The target is small ribosomal subunit protein bS6 from Actinomycetota.

Target sequence: MREYEVMLILPAEADEKVVSTAADRITKVVSTKGGEVSNIDRWGRRRFAFEIDHANEGYYVVVSFTAEPSSQTELDRVLNLADEVIRHKVIALPAKGRHAKRAEARGGRPRSIDPDPDPEASPAPA

Starting minibinder sequence: MSIEEIQEALFELFLRIMRLMRKGEDPELARRYLRRFERLLRRLKDAGKISEENVEEQLEFVKQ

Backbone model:
Amino acid sequence: MREYEVMLILPAEADEKVVSTAADRITKVVSTKGGEVSNIDRWGRRRFAFEIDHANEGYYVVVSFTAEPSSQTELDRVLNLADEVIRHKVIALPAKGRHAKRAEARGGRPRSIDPDPDPEASPAPA
Amino acid sequence: MSIEEIQEALFELFLRIMRLMRKGEDPELARRYLRRFERLLRRLKDAGKISEENVEEQLEFVKQ
């Protein structure tokens, strides 16, 4: 059982019913293996850096939950199919009370965004 | 990185930056993610997908 957060981008006009519907989808998936939603953090309406589905604004929500890692594939599938979810991104949180043995160095964070000490690695190539 | 890969990385970086800043944790890591975030935004601008104003808007938002 691990802690996760998922960022959901919902339609800009999403109301509490839309937010609740999205959170319920998460609960249904994770509860089959003993997980649960623990928090819903409403970040509000925000403009995209790039256009998504012909829209440039969405309603951002971060949902905190616990789940078995094996629930992740089904959660991604369910959220991909949800009409009210424009985008989602799930991240695993560091395990509480465990020093991240090798996880910080290898697998606890996405490799494509590992913090580098200096941004010089991207000269103006083209 | 394709445009789609850059956009996915931007979403993940945004989530990680905002999480660290809202919780007030590990500001050095947040700053490193923010530099990567800016670099990828500028790649979208150079590719003609967003404007310089979009880059500045996104950077100002995450720095609040």

All structures and changes in binding described here are computed predictions, not laboratory measurements.

What does Gln7Lys do in the binder's first helix?

Computed binding stays about the same, so the starting design is kept. Glutamine and lysine both rest against the target's Phe50, which suggests that either side chain's hydrocarbon stem can serve there.

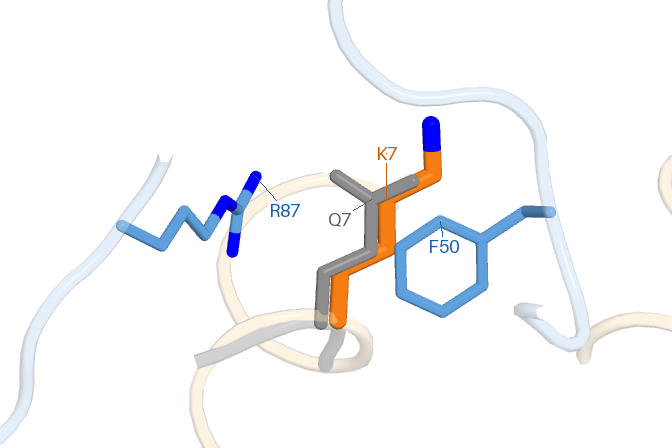
Gln7Lys near target Phe50 and Arg87, with the old side chain in gray, the new one in orange and target residues in blue. Each close-up shows one of several predicted models, with close polar atoms joined by dashes; the text goes by what most predictions agree on, which may be fewer bonds.

How about Arg35Met in helix 2 with Ile50Thr in the following loop?

The mutant performs much like the start in silico and is set aside. Position 35 makes no lasting target contact either way. Ile50 only grazes the target's Ala49 and Phe50, whereas threonine hydrogen-bonds to the Ala49 backbone, with no evident net benefit.

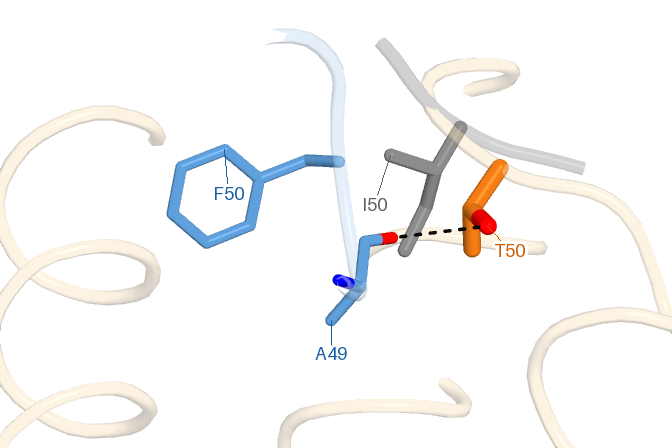
Ile50Thr beside target Ala49 and Phe50.

What happens with Gln7Tyr, Glu12Tyr and Arg22His in helix 1, plus Gln58Ile in helix 3?

This is a poorer predicted binder, and it is dropped. Originally, Glu12 and Arg22 form salt bridges with the target's Lys89 and Asp41, and Gln58 hydrogen-bonds to its Arg46 and the backbone of its Arg47. Giving up that polar chemistry may be the cost, but the mutant cannot be placed reliably.

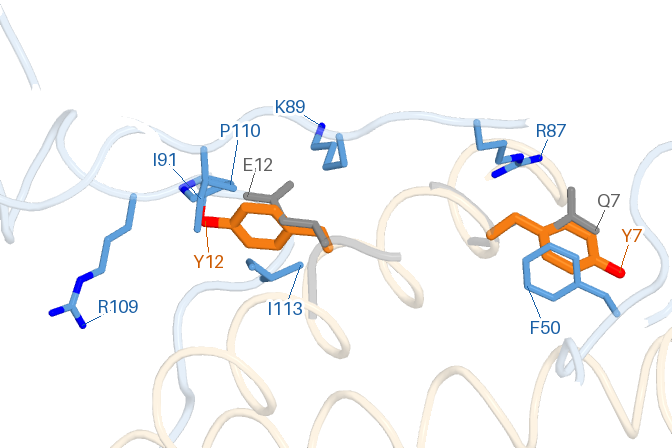
Glu12Tyr and Gln7Tyr laid onto the earlier design's pose, near target Phe50, Lys89 and Ile113.

Does Arg36Met in helix 2 make a difference?

Predicted binding holds level, and the start stands. Arginine pairs with the target's Asp116 and hydrogen-bonds to its Asp114 backbone. In a shifted pose, methionine lies against target Ile113 instead, apparently an even trade of polar for nonpolar contact.

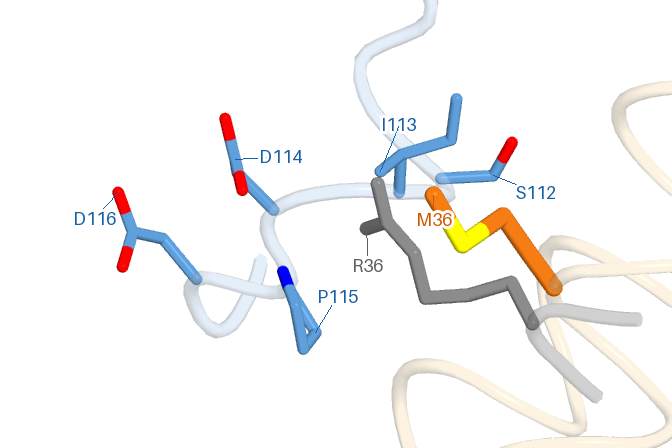
Arg36Met with target Ile113, Asp114 and Asp116.

What comes of Ala9Leu and Leu15Met in helix 1 with Phe61Gln in helix 3?

Computed binding goes up, making this the best design so far. Gln61 keeps phenylalanine's contact with the target's Arg46 and adds a hydrogen bond to its Arg47 backbone. Met15 retains target Met7 and Ile91 but loses Val62, while Leu9 has no steady partner. The binder also shifts, and no mutation can be credited alone.

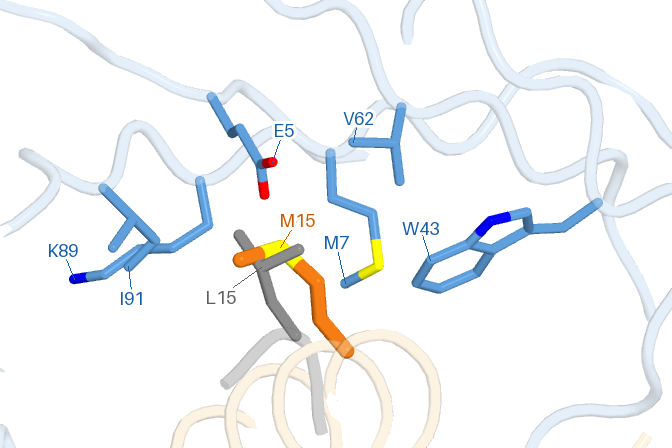
Leu15Met among target Met7, Val62 and Ile91.

On this new background, what does Tyr33His in helix 2 do?

It leaves computed binding essentially unchanged and is not kept. Tyrosine only brushes the target's Ser112 and Asp114, so little seems lost when histidine makes no stable contact.

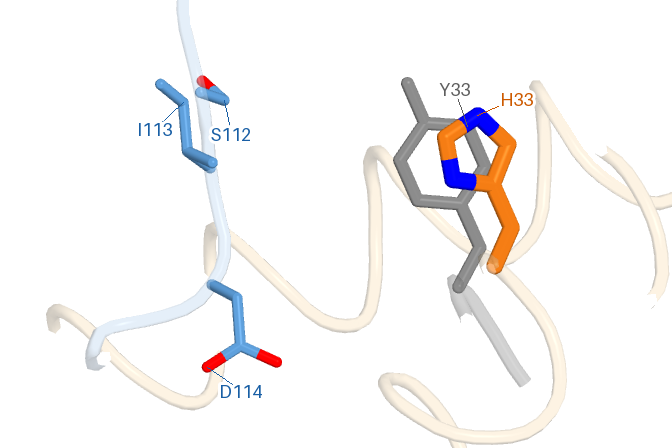
Tyr33His near target Ser112, Ile113 and Asp114.

How do Ile3Val, Arg16Met and Arg19Tyr in helix 1 fare with Gln61Tyr in helix 3?

The mutant underperforms in silico and is discarded. Tyr19 still touches the target's Glu5 but cannot reproduce arginine's salt bridge. Val3 loses contact with target Phe50, and Met16 only skims target Ile91, where arginine lay against both Ile91 and Ile113. Tyr61 preserves glutamine's contacts, so the helix 1 losses are the likelier cause.

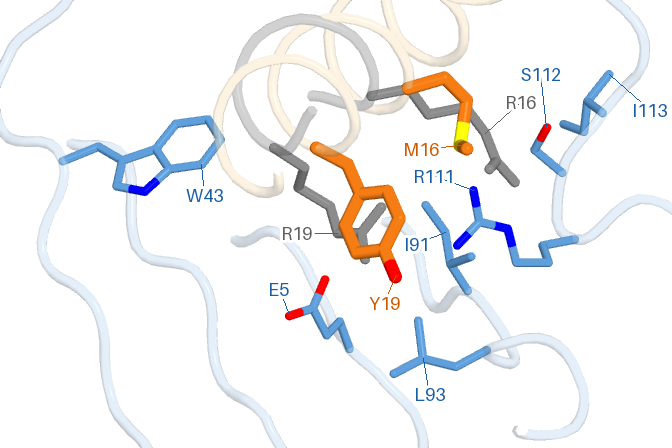
Arg19Tyr and Arg16Met with target Glu5, Ile91, Leu93 and Ile113.

What if helix 1 takes Phe11Met, Arg19Gly and Arg22Phe?

It is predicted to bind worse, so none is retained. Beforehand, Phe11 sits against a target patch including Met7 and Ile9, while Arg19 and Arg22 pair with the target's Glu5 and Asp41. The mutant has no dependable pose, but the lost charges and glycine's tendency to loosen helices are plausible causes.

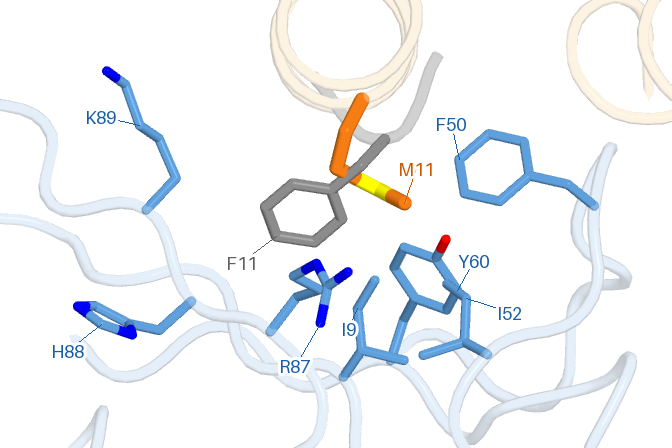
Phe11Met near target Ile9, Arg87, His88 and Lys89.

What is the effect of Met15His in helix 1?

Computed binding hardly moves, and methionine stays. Histidine keeps the contacts with target Met7 and Ile91, reaches Val6 and Val62, and hydrogen-bonds to Glu5. However, the pose shifts and salt bridges from the binder's Glu12, Lys23 and Arg36 disappear, perhaps cancelling the gain.

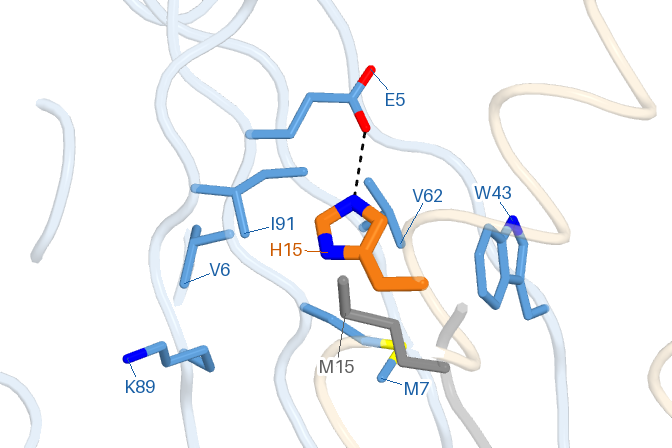
Met15His among target Glu5, Met7, Val62 and Ile91.

And Met15Phe at the same position?

Computed binding goes up sharply, and this becomes the best design so far. Beyond the target's Met7 and Ile91, phenylalanine reaches its Glu5, Val6, Trp43, Val62 and Lys89. The binder's neighboring Phe14 also gains contact with target Met7 and Trp43. A large nonpolar ring seems to fill this largely hydrophobic patch of sheet better than flexible methionine or polar histidine.

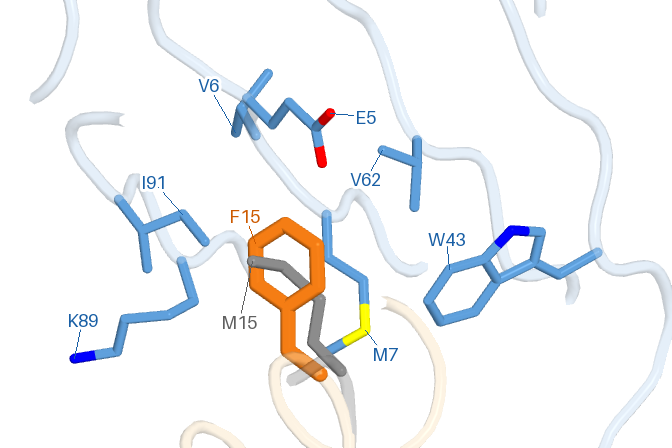
Met15Phe among target Met7, Trp43, Val62 and Ile91.

What follows from Met1Phe at the N-terminus, Lys23Tyr in helix 1 and Arg43His in helix 2?

The result is a far poorer predicted binder, which is dropped. Binder positions 1 and 43 have no steady target contact before or after. Lys23 forms a salt bridge with the target's Glu5, which tyrosine scarcely reaches. That loss may contribute, though the contacts do not fully explain so large a fall.

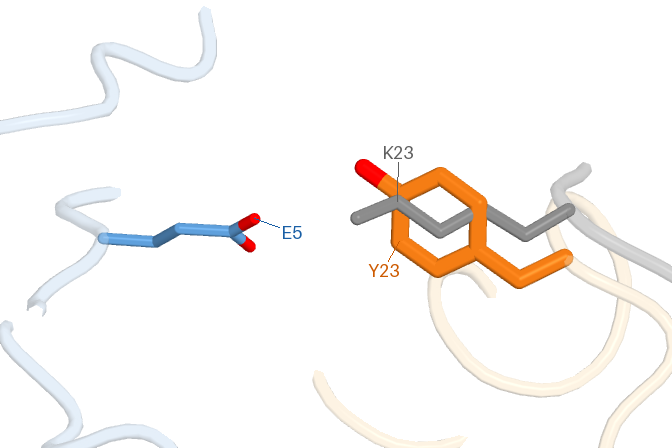
Lys23Tyr beside target Glu5.

How does helix 1 respond to Gln7Trp with Arg22Glu?

Computed binding goes down steeply, and neither is kept. Trp7 leans on the target's Phe50 as glutamine did. Arg22 paired with target Asp41 and lay against Trp43, while glutamate loses both interactions and puts a negative charge near Asp41. Repulsion is a likely explanation, although the mutations are not tested separately.

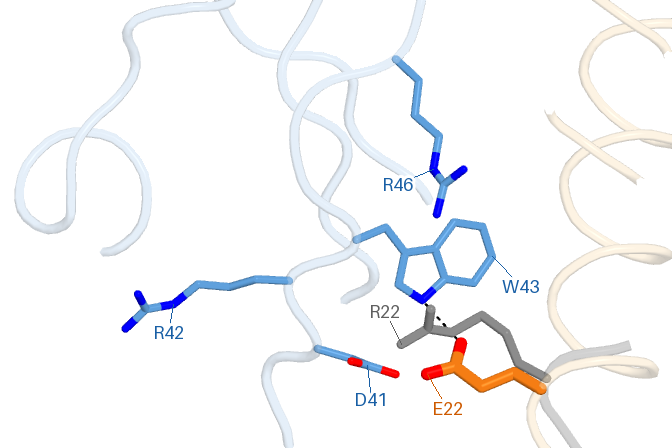
Arg22Glu with target Asp41, Trp43 and Arg46.

What about Gln7Lys, Leu10Thr and Phe11Leu in helix 1, with Val62Leu in helix 3?

This mutant outperforms the best design so far in silico and replaces it. As the pose shifts, position 11 leaves the target's Met7, Ile9 and Arg87 for its loop residues Phe50 and Ile52, suitably greasy partners for leucine. Lys7 stays on Phe50, Thr10 just reaches it, and position 62 remains without a steady contact. Gln7Lys was neutral earlier, so the repacking at 11 is a candidate cause, but an unproven one.

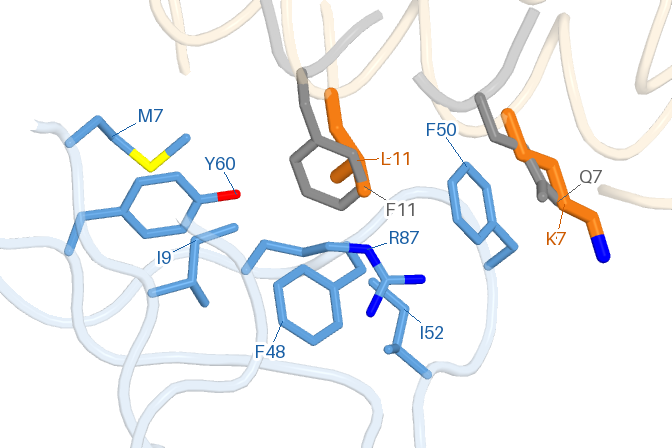
Phe11Leu and Gln7Lys with target Met7, Ile9, Phe50 and Ile52.

Where do Glu8Gln, Phe15Leu and Lys23Leu in helix 1 lead when joined by Asn54Leu in helix 3?

The mutant is predicted to bind much worse and is set aside. Leu15 holds only the target's Met7, giving up its Trp43, Lys89 and Ile91. The salt bridges from Glu8 to target Arg87 and from Lys23 to target Glu5 also go, while Leu54 picks up target Arg47. Given the earlier gain from phenylalanine, removing the ring probably accounts for part of the drop.

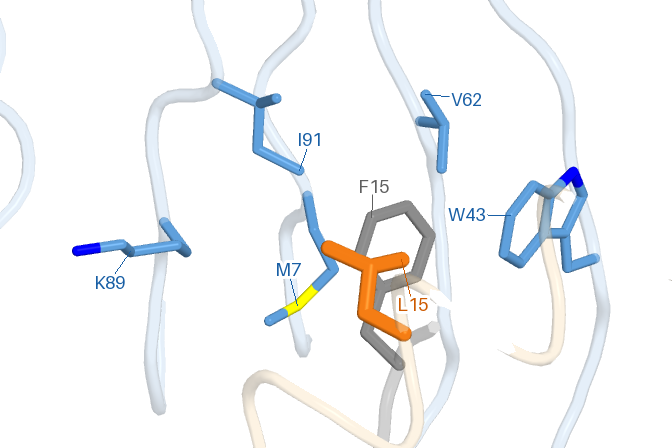
Phe15Leu among target Met7, Trp43, Lys89 and Ile91.

What do Met18Ser in helix 1 and Asn54Thr in helix 3 do together?

They give a better predicted binder, now the best design so far. Serine touches the target's Trp43 as methionine did, and threonine settles against target Ala49, which asparagine only grazed. The pose shifts, and the binder's Ile50 leaves Ala49. Compact side chains may let the helices seat differently, but these modest contact changes do not clearly explain the gain.

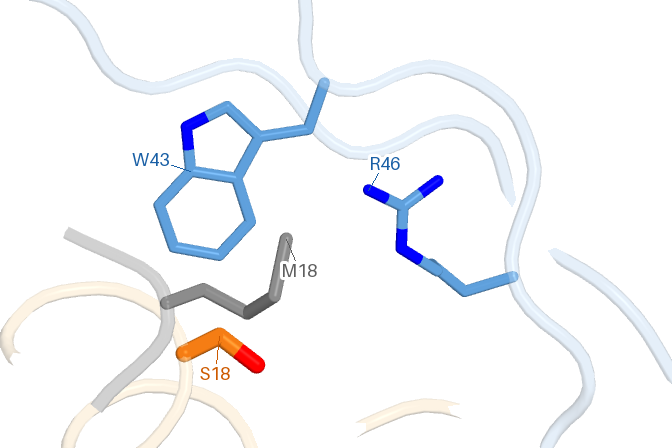
Met18Ser beside target Trp43 and Arg46.

How does the design take Phe14Asn and Ser18Pro in helix 1 with Gln58Trp in helix 3?

It underperforms heavily in silico, so the mutations are discarded. Previously, Phe14 rests on the target's Arg46 and Tyr60, Ser18 on its Trp43, and Gln58 hydrogen-bonds to its Arg47 backbone. No trustworthy pose emerges for the mutant. Proline may distort the helix, asparagine may be a poor substitute for the ring, and tryptophan may crowd the target loop.

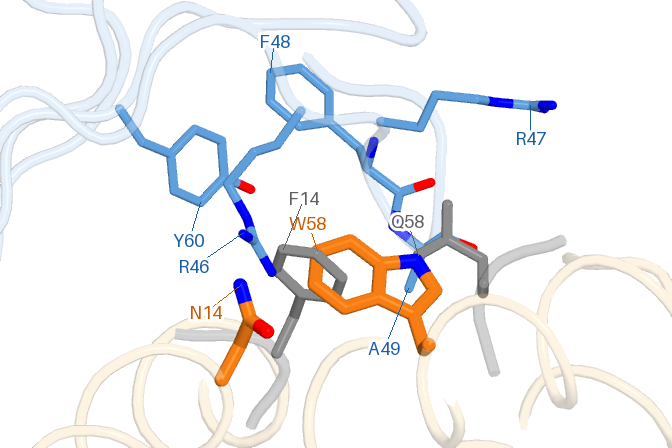
Gln58Trp and Phe14Asn near target Arg46, Arg47, Ala49 and Tyr60.

What changes with Arg36Met and Arg39Ala in helix 2?

Predicted binding is about the same, and neither is adopted. Alanine gives up arginine's hydrogen bond to the target's Glu120 backbone and its contact with Ala121. Position 36 moves from brushing target Pro117 and Asp118 to lying against Ile113. Particular contacts with this tail of the target appear to matter little.

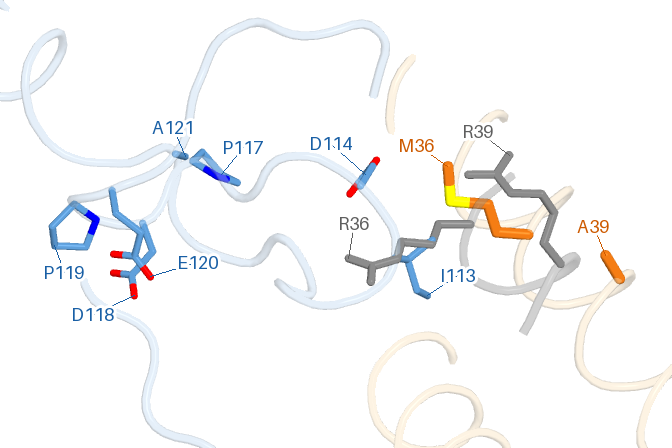
Arg36Met and Arg39Ala with target Ile113, Asp118, Glu120 and Ala121.

What results from Arg22Lys, Arg36Lys and Glu57Leu, one in each helix?

Computed binding shows no real change, so the best design so far stands. Lys22 stays against the target's Trp43 without the salt bridge to Asp41, Lys36 only skims target Ile113, and Leu57 makes fuller contact with target Arg47 than glutamate did. The Asp41 bridge thus seems dispensable here, where position 22 remains positive.

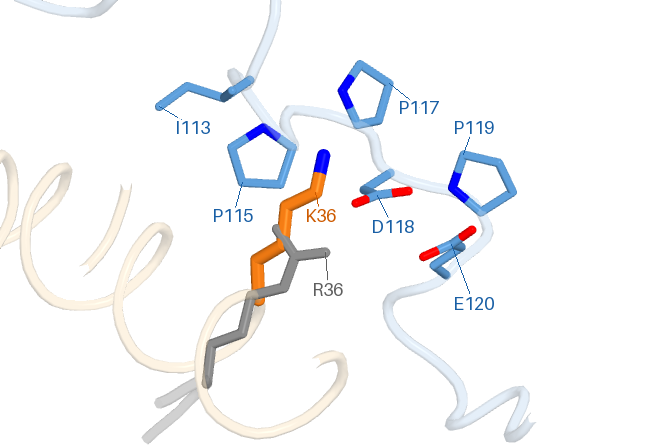
Arg36Lys near target Ile113, Pro117 and Asp118.

Which design comes out best overall?

It carries Gln7Lys, Ala9Leu, Leu10Thr, Phe11Leu, Leu15Phe (by way of methionine), Met18Ser, Asn54Thr, Phe61Gln and Val62Leu. It is predicted to bind far better than the start, with a confidently modelled interface.

Final sequence: MSIEEIKELTLELFFRISRLMRKGEDPELARRYLRRFERLLRRLKDAGKISEETVEEQLEQLKQ

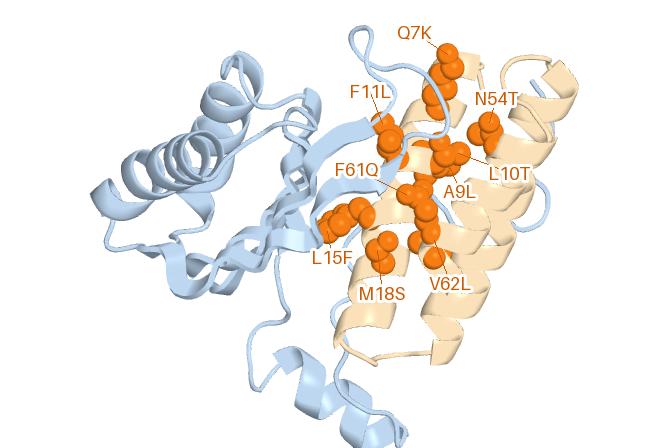
The final complex, with the target in pale blue, the binder in pale orange and side chains that differ from the start as orange spheres.

What does this target want from a binder?

The predictions favor a helix with a hydrophobic center laid across the target's sheet. The clearest preference is for phenylalanine at binder position 15, against target Met7, Trp43, Lys89 and Ile91. Beside it, Leu11 meets target Phe50 and Ile52, and Phe14 meets target Arg46 and Tyr60, though both are tested only in combinations.

Around that center, the favored designs match charges: Glu8 and Glu12 face the target's Arg87 and Lys89, Arg19 and Lys23 face its Glu5, and a positive residue at 22 lies by its Asp41 and Trp43. In helix 3, Gln58 and Gln61 hydrogen-bond to the target's Arg47 backbone. Compact residues suit binder positions 18 and 54 as a pair, while helix 2 contacts with the target's tail tolerate change.

Judging from combined mutations, the predictions argue against shrinking Phe15, stripping the charges around it, placing an acid at 22, or introducing proline into helix 1 while replacing Phe14 and Gln58.